Q: Two chains are on the table, a target enzyme and a starting nanobody. What am I looking at?
Target, an FKBP-type 22 kDa peptidyl-prolyl cis-trans isomerase, possibly one domain of it: MTTPTFDTIEAQASYGIGLQVGQQLSESGLEGLLPEALVAGIADALEGKHPAVPVDVVHRALREIHERADAVRRQRFQAMAAEGVKYLEENAKKEGVNSTESGLQFRVINQGEGAIPARTDRVRVHYTGKLIDGTVFDSSVARGEPAEFPVNGVIPGWIEALTLMPVGSKWELTIPQELAYGERGAGASIPPFSTLVFEVELLEIL
Starting nanobody: QVQLQESGGGLVQPGGSLRLSCAASGTSVLLSAMGWYRQAPGKERELVASIAGSAYIKYAESVEGRFTISRDNVKNTLYLQMNSLKPEDTAMYYCRDELSGSWGQGTQVTVSS

Here is the predicted structure of the unmutated complex.
Amino acid sequence: MTTPTFDTIEAQASYGIGLQVGQQLSESGLEGLLPEALVAGIADALEGKHPAVPVDVVHRALREIHERADAVRRQRFQAMAAEGVKYLEENAKKEGVNSTESGLQFRVINQGEGAIPARTDRVRVHYTGKLIDGTVFDSSVARGEPAEFPVNGVIPGWIEALTLMPVGSKWELTIPQELAYGERGAGASIPPFSTLVFEVELLEIL
Amino acid sequence: QVQLQESGGGLVQPGGSLRLSCAASGTSVLLSAMGWYRQAPGKERELVASIAGSAYIKYAESVEGRFTISRDNVKNTLYLQMNSLKPEDTAMYYCRDELSGSWGQGTQVTVSS
Repeated sequence: MTTPTFDTIEAQASYGIGLQVGQQLSESGLEGLLPEALVAGIADALEGKHPAVPVDVVHRALREIHERADAVRRQRFQAMAAEGVKYLEENAKKEGVNSTESGLQFRVINQGEGAIPARTDRVRVHYTGKLIDGTVFDSSVARGEPAEFPVNGVIPGWIEALTLMPVGSKWELTIPQELAYGERGAGASIPPFSTLVFEVELLEIL
Repeated sequence: QVQLQESGGGLVQPGGSLRLSCAASGTSVLLSAMGWYRQAPGKERELVASIAGSAYIKYAESVEGRFTISRDNVKNTLYLQMNSLKPEDTAMYYCRDELSGSWGQGTQVTVSS
């Protein structure tokens, strides 16, 4: 084990600043950063020295490393989206699955006989939402209580589906990422470019 | 029926931290739009932070950089992480379901030495 080397207030504060900077850089997606070069740049700036690397060379290097990070990010996102597209293609072939012009897919599990909501209505539903790998990210059924929403306030795939569903219906929705949370996803539980599967039971128009 | 229950308030020293929780029922913190509001004595209730969908997080200028709104979809709970607290953050804090307009009962946050 190494002996602590930062035992003055100044050293401890400096190390703390370094940890914060390091954390931000680790989250930036920039790869190949060299701590020794970073420290040298910081030291030179604090001492007011002229740059050891010409400014135009620094700008080109920064542009290059950002472009590499962007390319890796785009490739990862394209791969994630491709899994969803493949799932949608396979799901569309299954018995009972309907596709709409928007790309929303649905399968009627149980067809109700009630009224169909308008976009201006509020509804009460039971639902379970899953990723395409089967991971449940949200469920009113698991909580043991229905949820209430204005139809026009939910994700686009839900808006479209609810305005097609008679009250009493239970449908399985397979929702392209463009009709859900898209490129950004939703926190840790819904990754970027996620195709989502919902079972939705429309209990009542409020 | 939408119901919201706040917790996590309390007395804290300046510079301290608290995490507020809002347990939701009858709605979904993921599918709905959710917000935290506060009301200091003698003042009107004001927006502190809101979250909707994936991209729509807003903070009041007075708390930006210090407060973080988040949600846990499995627990159906909205959070407000409050760091670097100041005496002017003293207020009753309310959770709101923006789509239904429903409010929680509030939880008191008091920042004093």

A: The nanobody is the binder, and residues are counted sequentially along each chain, not by an antibody scheme. No laboratory measurement stands behind any of this: the structures and the binding outcomes are both computed.

Q: Where does the nanobody sit on the target?

A: In the model it covers a largely greasy, aromatic surface: target Tyr127, Phe137, Phe149, Trp158, Tyr181 and Ile190, with charged residues such as Arg122, Asp138, Arg143, Glu148 and Arg184 among and around them. The binder's CDR1 does much of the work. Leu30 and Leu31 rest against the greasy residues, Ser28 hydrogen-bonds to Tyr127 and Asp138, and the backbone of Gly26 bonds to Glu145 and Glu148. In CDR2, Ser54 and Ala55 meet Arg184. In CDR3, Leu99 lies against Pro150 and Gly153.

Q: Trial 1 is T27Q, in CDR1. Could this mutation weaken the interaction with the target?

A: Yes, it is predicted to weaken it, by a wide margin, so the starting design remains the parent. Thr27 makes only light contact with target Arg143, Ala147, Glu148 and Phe149. With Gln27, the prediction no longer settles on a dependable placement for this residue. Contacts this slight do not explain so large a drop.

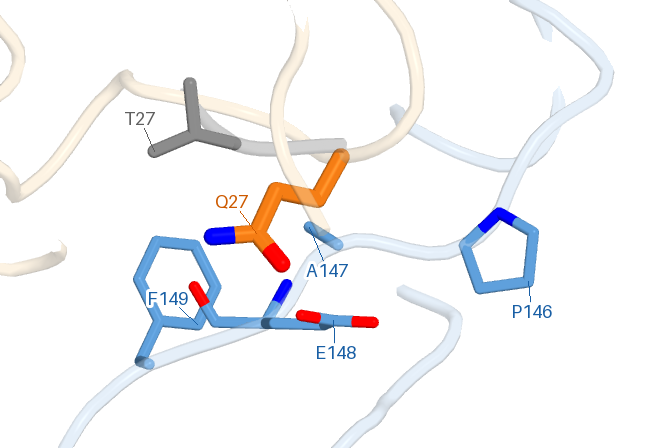
T27Q laid onto the earlier design's pose, with the old side chain in gray, the new one in orange and target residues Pro146, Ala147, Glu148 and Phe149 in blue. Dashes in these pictures mark polar contacts in a single prediction; only those that persist from model to model count as bonds in the text.

Q: Trial 2 is S28I, one residue along. Is it harmful or helpful?

A: Harmful, according to the prediction, and heavily so; the parent is unchanged. Ser28 hydrogen-bonds to target Tyr127 and Asp138 while touching Phe149. Isoleucine's side chain cannot form hydrogen bonds, which probably leaves those two polar partners unsatisfied. No trustworthy placement is predicted for Ile28.

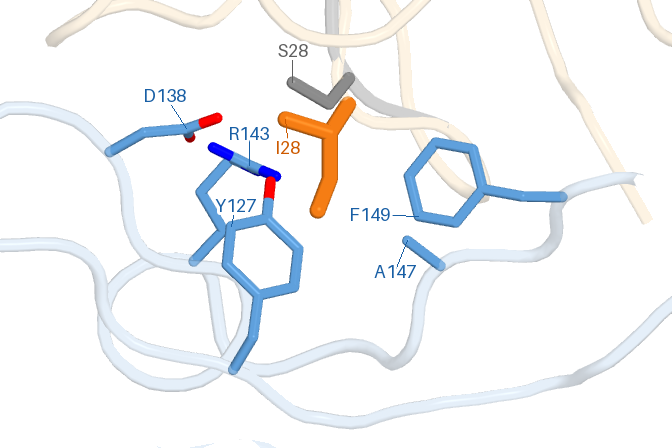
S28I laid onto the earlier design's pose, with target residues Tyr127, Asp138, Arg143, Ala147 and Phe149.

Q: Trial 3 goes back to position 27 with T27V. Would ordering it give me a better binder than the parent?

A: No, a much worse binder is predicted, and the parent stays. Valine is close to threonine in size but has a methyl group where threonine has its hydroxyl. The light contacts of Thr27 with Ala147, Glu148 and their neighbors are no longer predicted with any certainty. Losing the hydroxyl may matter, though the parent shows no hydrogen bond to the target here.

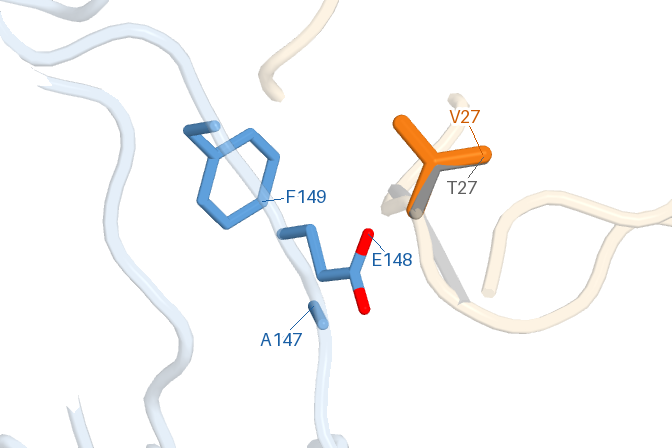
T27V laid onto the earlier design's pose, with target residues Ala147, Glu148 and Phe149.

Q: Trial 4 is T27F + S100Y, pairing CDR1 with CDR3. Is binding lost?

A: Yes, predicted binding declines sharply, and neither mutation is kept. Both bring in a large aromatic ring. In the parent, Thr27 and Ser100 touch the target only lightly, Ser100 at Arg122. Neither new residue gets a reliable placement. Bulk is a plausible problem, but the pair cannot show which ring does the damage.

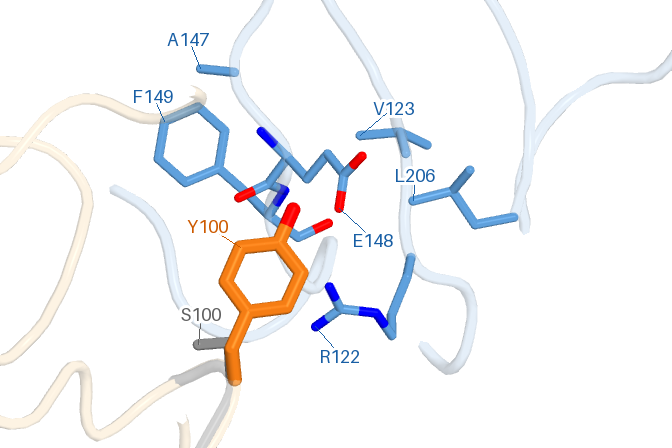
S100Y from the paired trial, laid onto the earlier design's pose, with target residues Arg122, Val123, Ala147, Glu148, Phe149 and Leu206.

Q: Trial 5 is T27S, which keeps the hydroxyl and removes only a methyl. Could it weaken the interaction?

A: Yes, a large weakening is predicted, so the parent holds. Even this small trim leaves residue 27 without a dependable placement. Valine keeps the methyl and serine keeps the hydroxyl, yet both fail, so the position may need both groups. The slight contacts with the target do not say why.

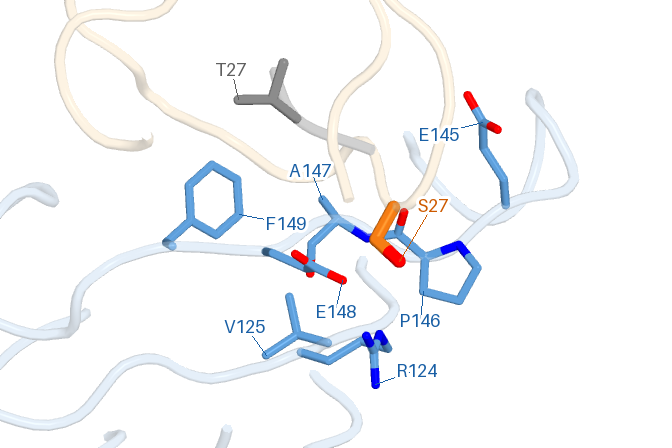
T27S laid onto the earlier design's pose, with target residues Arg124, Val125, Glu145, Pro146, Ala147, Glu148 and Phe149.

Q: Trial 6 is G26N, at the start of CDR1. Is it harmful or helpful?

A: Helpful, by prediction: the design improves and becomes the new parent, carrying Asn26. The backbone hydrogen bonds from residue 26 to Glu145 and Glu148 are the same before and after. What appears is a bond elsewhere, from the side chain of binder Asn73 to the backbone of target Phe137. That may contribute, but no new contact by Asn26 itself accounts for the gain.

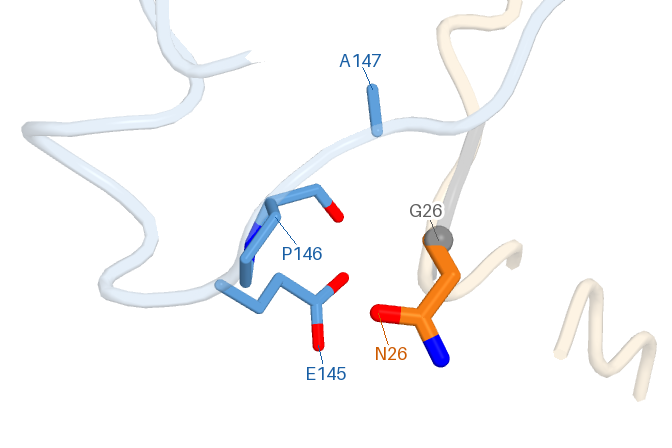
G26N, with target residues Glu145, Pro146 and Ala147.

Q: Trial 7 is N26V + L31P, built on that parent. Would ordering it give me a better binder?

A: No, a far worse binder is predicted, and the parent keeps Asn26 and Leu31. Leu31 lies against target Tyr127, Phe149 and Trp158, a greasy aromatic patch. Proline is smaller and stiffens the backbone, which may disturb CDR1. Neither new residue is placed with certainty, and the pair does not separate their effects.

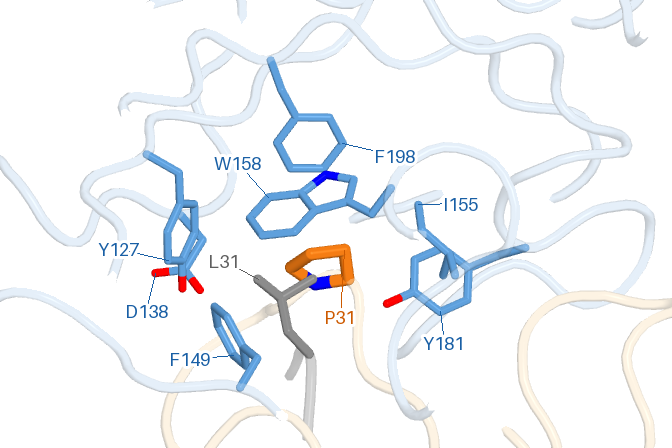
L31P from the paired trial, with target residues Tyr127, Asp138, Phe149, Ile155, Trp158, Tyr181 and Phe198.

Q: Trial 8 is S54E + L99G, joining CDR2 and CDR3. Is binding lost?

A: No, it is predicted to be preserved, at about the parent's level. With no gain, neither mutation is carried forward. Glu54 now lies against target Arg184, an opposite charge, where Ser54 only grazes it. Gly99 has no side chain to rest on Pro150 and Gly153, and keeps only slight contact with Arg122 and Pro150. A gain at one site may offset a loss at the other, but the pair cannot prove it.

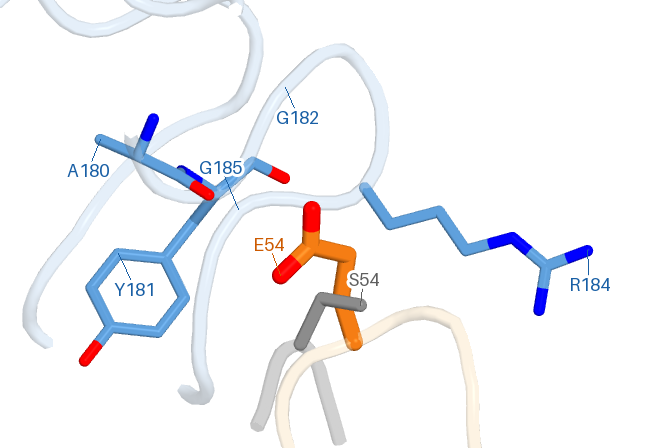
S54E from the paired trial, with target residues Ala180, Tyr181, Gly182, Arg184 and Gly185.

Q: Trial 9 is L99T alone. Could it weaken the interaction?

A: Yes, it is predicted to weaken it greatly, so Leu99 stays in the parent. Thr99 still touches target Pro150 and Gly153, just as leucine does. It is shorter and more polar, so it probably suits this spot less well, but the unchanged contacts do not explain the size of the fall.

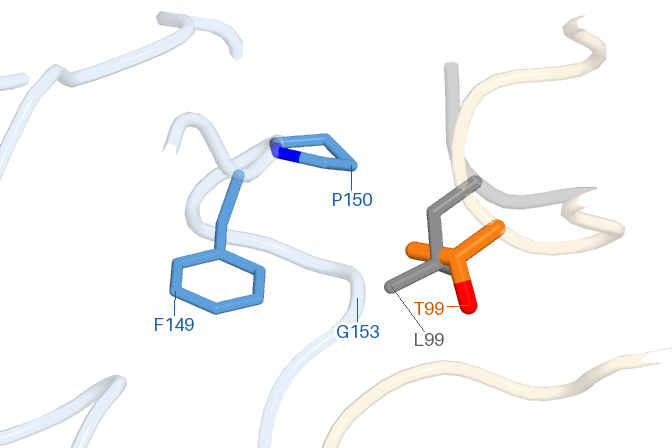
L99T, with target residues Phe149, Pro150 and Gly153.

Q: Trial 10 is S100N, next door in CDR3. Is it harmful or helpful?

A: Helpful, the prediction says; the design improves and becomes the parent, now with Asn26 and Asn100. Ser100 only brushes target Arg122. The side chain of Asn100 hydrogen-bonds to Arg122 and to the backbone of Glu148. Asparagine's longer polar side chain likely reaches partners that serine misses. These bonds appear even as Asn73 gives up its bond to the backbone of Phe137.

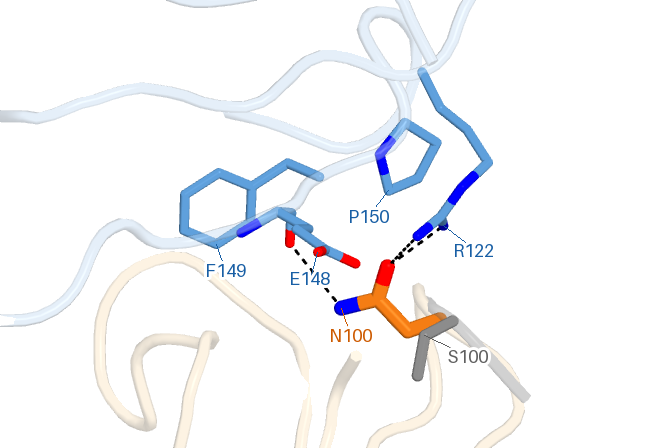
S100N, with target residues Arg122, Glu148, Phe149 and Pro150.

Q: Trial 11 is L99V, a smaller greasy side chain. Would ordering it give me a better binder?

A: No, a worse binder is predicted, and the parent keeps Leu99. Val99 still meets target Pro150 and Gly153, but contacts slip elsewhere: Leu30 loses Tyr181 and Ile190, and Ser54 loses Tyr181. The shorter side chain may let the binder settle slightly differently.

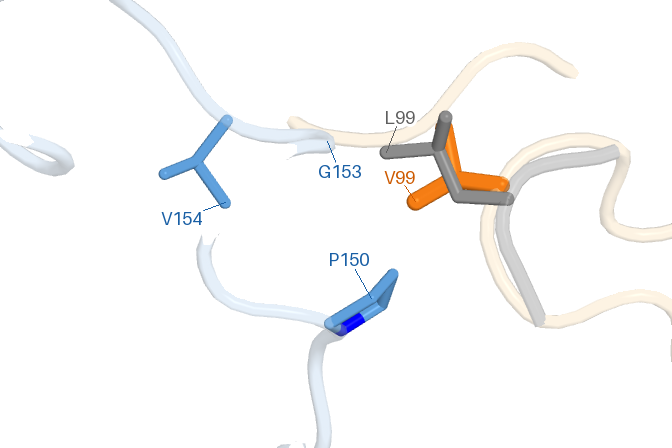
L99V, with target residues Pro150, Gly153 and Val154.

Q: Trial 12 is L30M, in CDR1. Is binding lost?

A: Yes, a steep decline is predicted, and Leu30 stays. In the parent it touches target Phe137, Asp138, Tyr181 and Ile190. Met30 keeps Ile190 and picks up Ala186 but drops the other three, and Ser54 loses Tyr181 as well. Methionine is greasy too, so the shape of leucine seems to matter here.

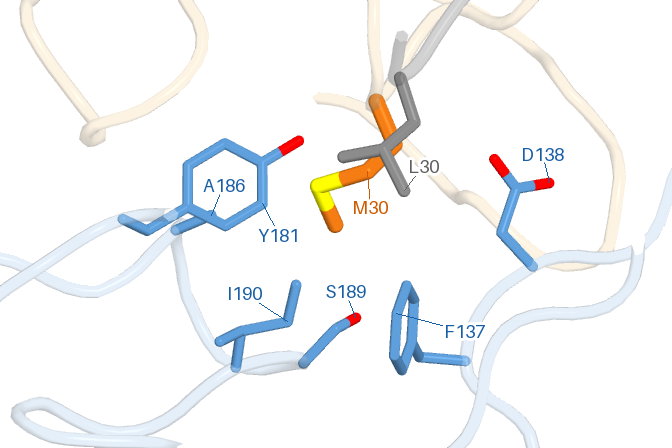
L30M, with target residues Phe137, Asp138, Tyr181, Ala186, Ser189 and Ile190.

Q: Trial 13 is G53D + S54R, side by side in CDR2. Could it weaken the interaction?

A: Unlikely; it is predicted to strengthen it, and both mutations join the parent. Ser54 rests on target Tyr181. Arg54 instead lies against Pro156, and its side chain hydrogen-bonds to the backbone of Glu178 and Ala180, probably thanks to its length and polarity. Asp53 only grazes Arg184. Arg54 makes the clearer new contacts, but neither mutation is tested alone, so the credit stays shared.

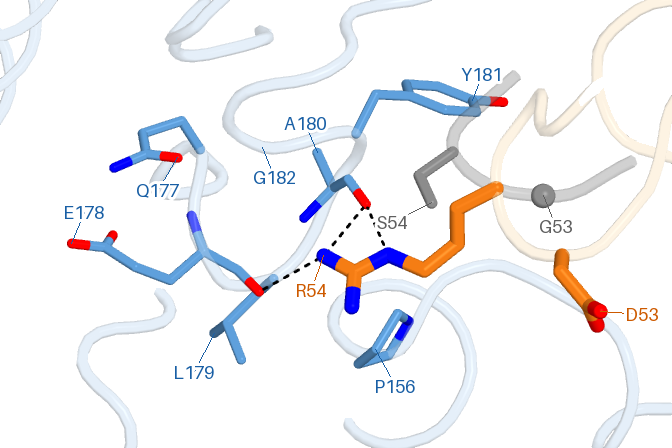
G53D + S54R, with target residues Pro156, Gln177, Glu178, Leu179, Ala180, Tyr181 and Gly182.

Q: Trial 14 is S32Q, at the end of CDR1. Is it harmful or helpful?

A: Harmful, and severely, on the prediction; Ser32 stays in the parent. Gln32 still touches target Phe149, as serine does, but Arg54 loses its contact with Pro156. The bulkier side chain may shift the binder a little, though that one lost contact hardly explains so large a drop.

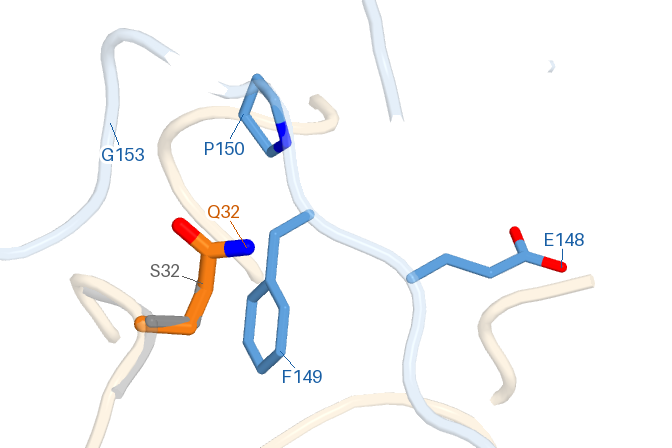
S32Q, with target residues Glu148, Phe149, Pro150 and Gly153.

Q: Trial 15 is T27E, putting a negative charge at position 27. Would ordering it give me a better binder?

A: No, a far worse binder is predicted, and the parent is unchanged. Glu27 has no reliable placement near target Arg143, Pro146, Ala147, Glu148 and Phe149. Repulsion from Glu148 is possible, but uncharged replacements fail here too, so charge cannot be the whole story.

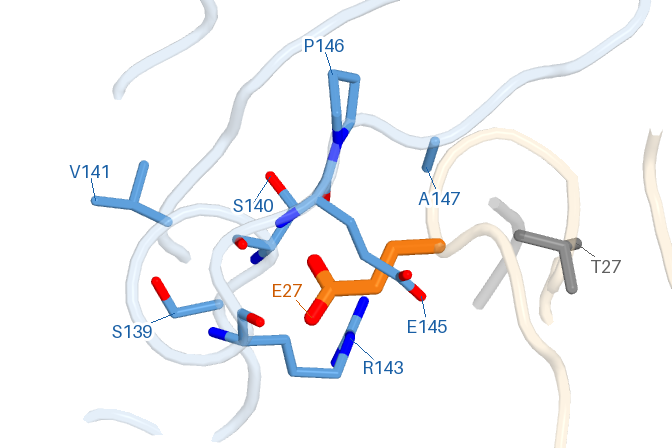
T27E laid onto the earlier design's pose, with target residues Ser139, Ser140, Val141, Arg143, Glu145, Pro146 and Ala147.

Q: Which design stands as the overall best?

A: The parent from trial 13, with G26N, S100N, G53D and S54R together. It is predicted to be far better than the starting nanobody, with a confidently modelled interface.
Best design: QVQLQESGGGLVQPGGSLRLSCAASNTSVLLSAMGWYRQAPGKERELVASIADRAYIKYAESVEGRFTISRDNVKNTLYLQMNSLKPEDTAMYYCRDELNGSWGQGTQVTVSS

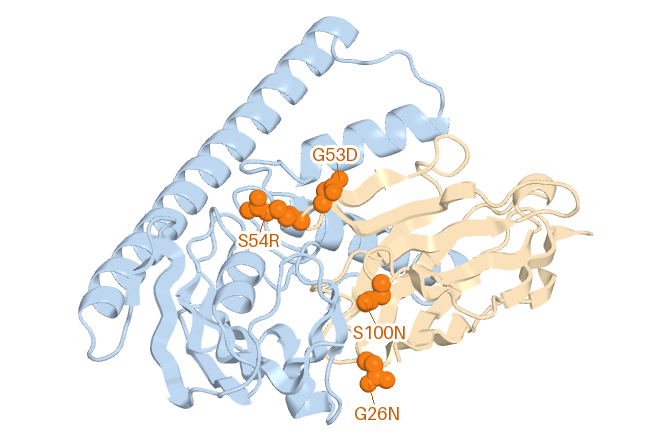
The whole final complex, with the target in pale blue, the binder in pale orange and the side chains that differ from the start as orange spheres.

Q: So what does this target want from a binder?

A: The predictions favor a CDR1 that is kept nearly intact. Thr27 tolerates none of the replacements tried, for reasons the contacts leave open. Position 28 wants a small polar side chain, serine, for Tyr127 and Asp138, not a greasy one. Position 30 wants leucine against Phe137, Tyr181 and Ile190; even methionine falls short. Leu31 suits the aromatic patch of Tyr127, Phe149 and Trp158, though proline is tried there only alongside N26V. Position 32 favors small serine over glutamine. At position 26, asparagine improves on glycine while the backbone bonds to Glu145 and Glu148 persist.

In CDR3, leucine is the safest choice at 99, beside Pro150 and Gly153: valine and threonine alone both do worse, and glycine holds level only together with S54E. Position 100 favors asparagine, which reaches Arg122 and the backbone of Glu148; tyrosine fails there, but only in a pair with T27F. In CDR2, a long polar side chain such as Arg54 can reach the backbone of Glu178 and Ala180, with Asp53 beside it and its share of the benefit unknown. Above all, the predictions advise against disturbing CDR1 and favor seeking gains in polar reach at its edges.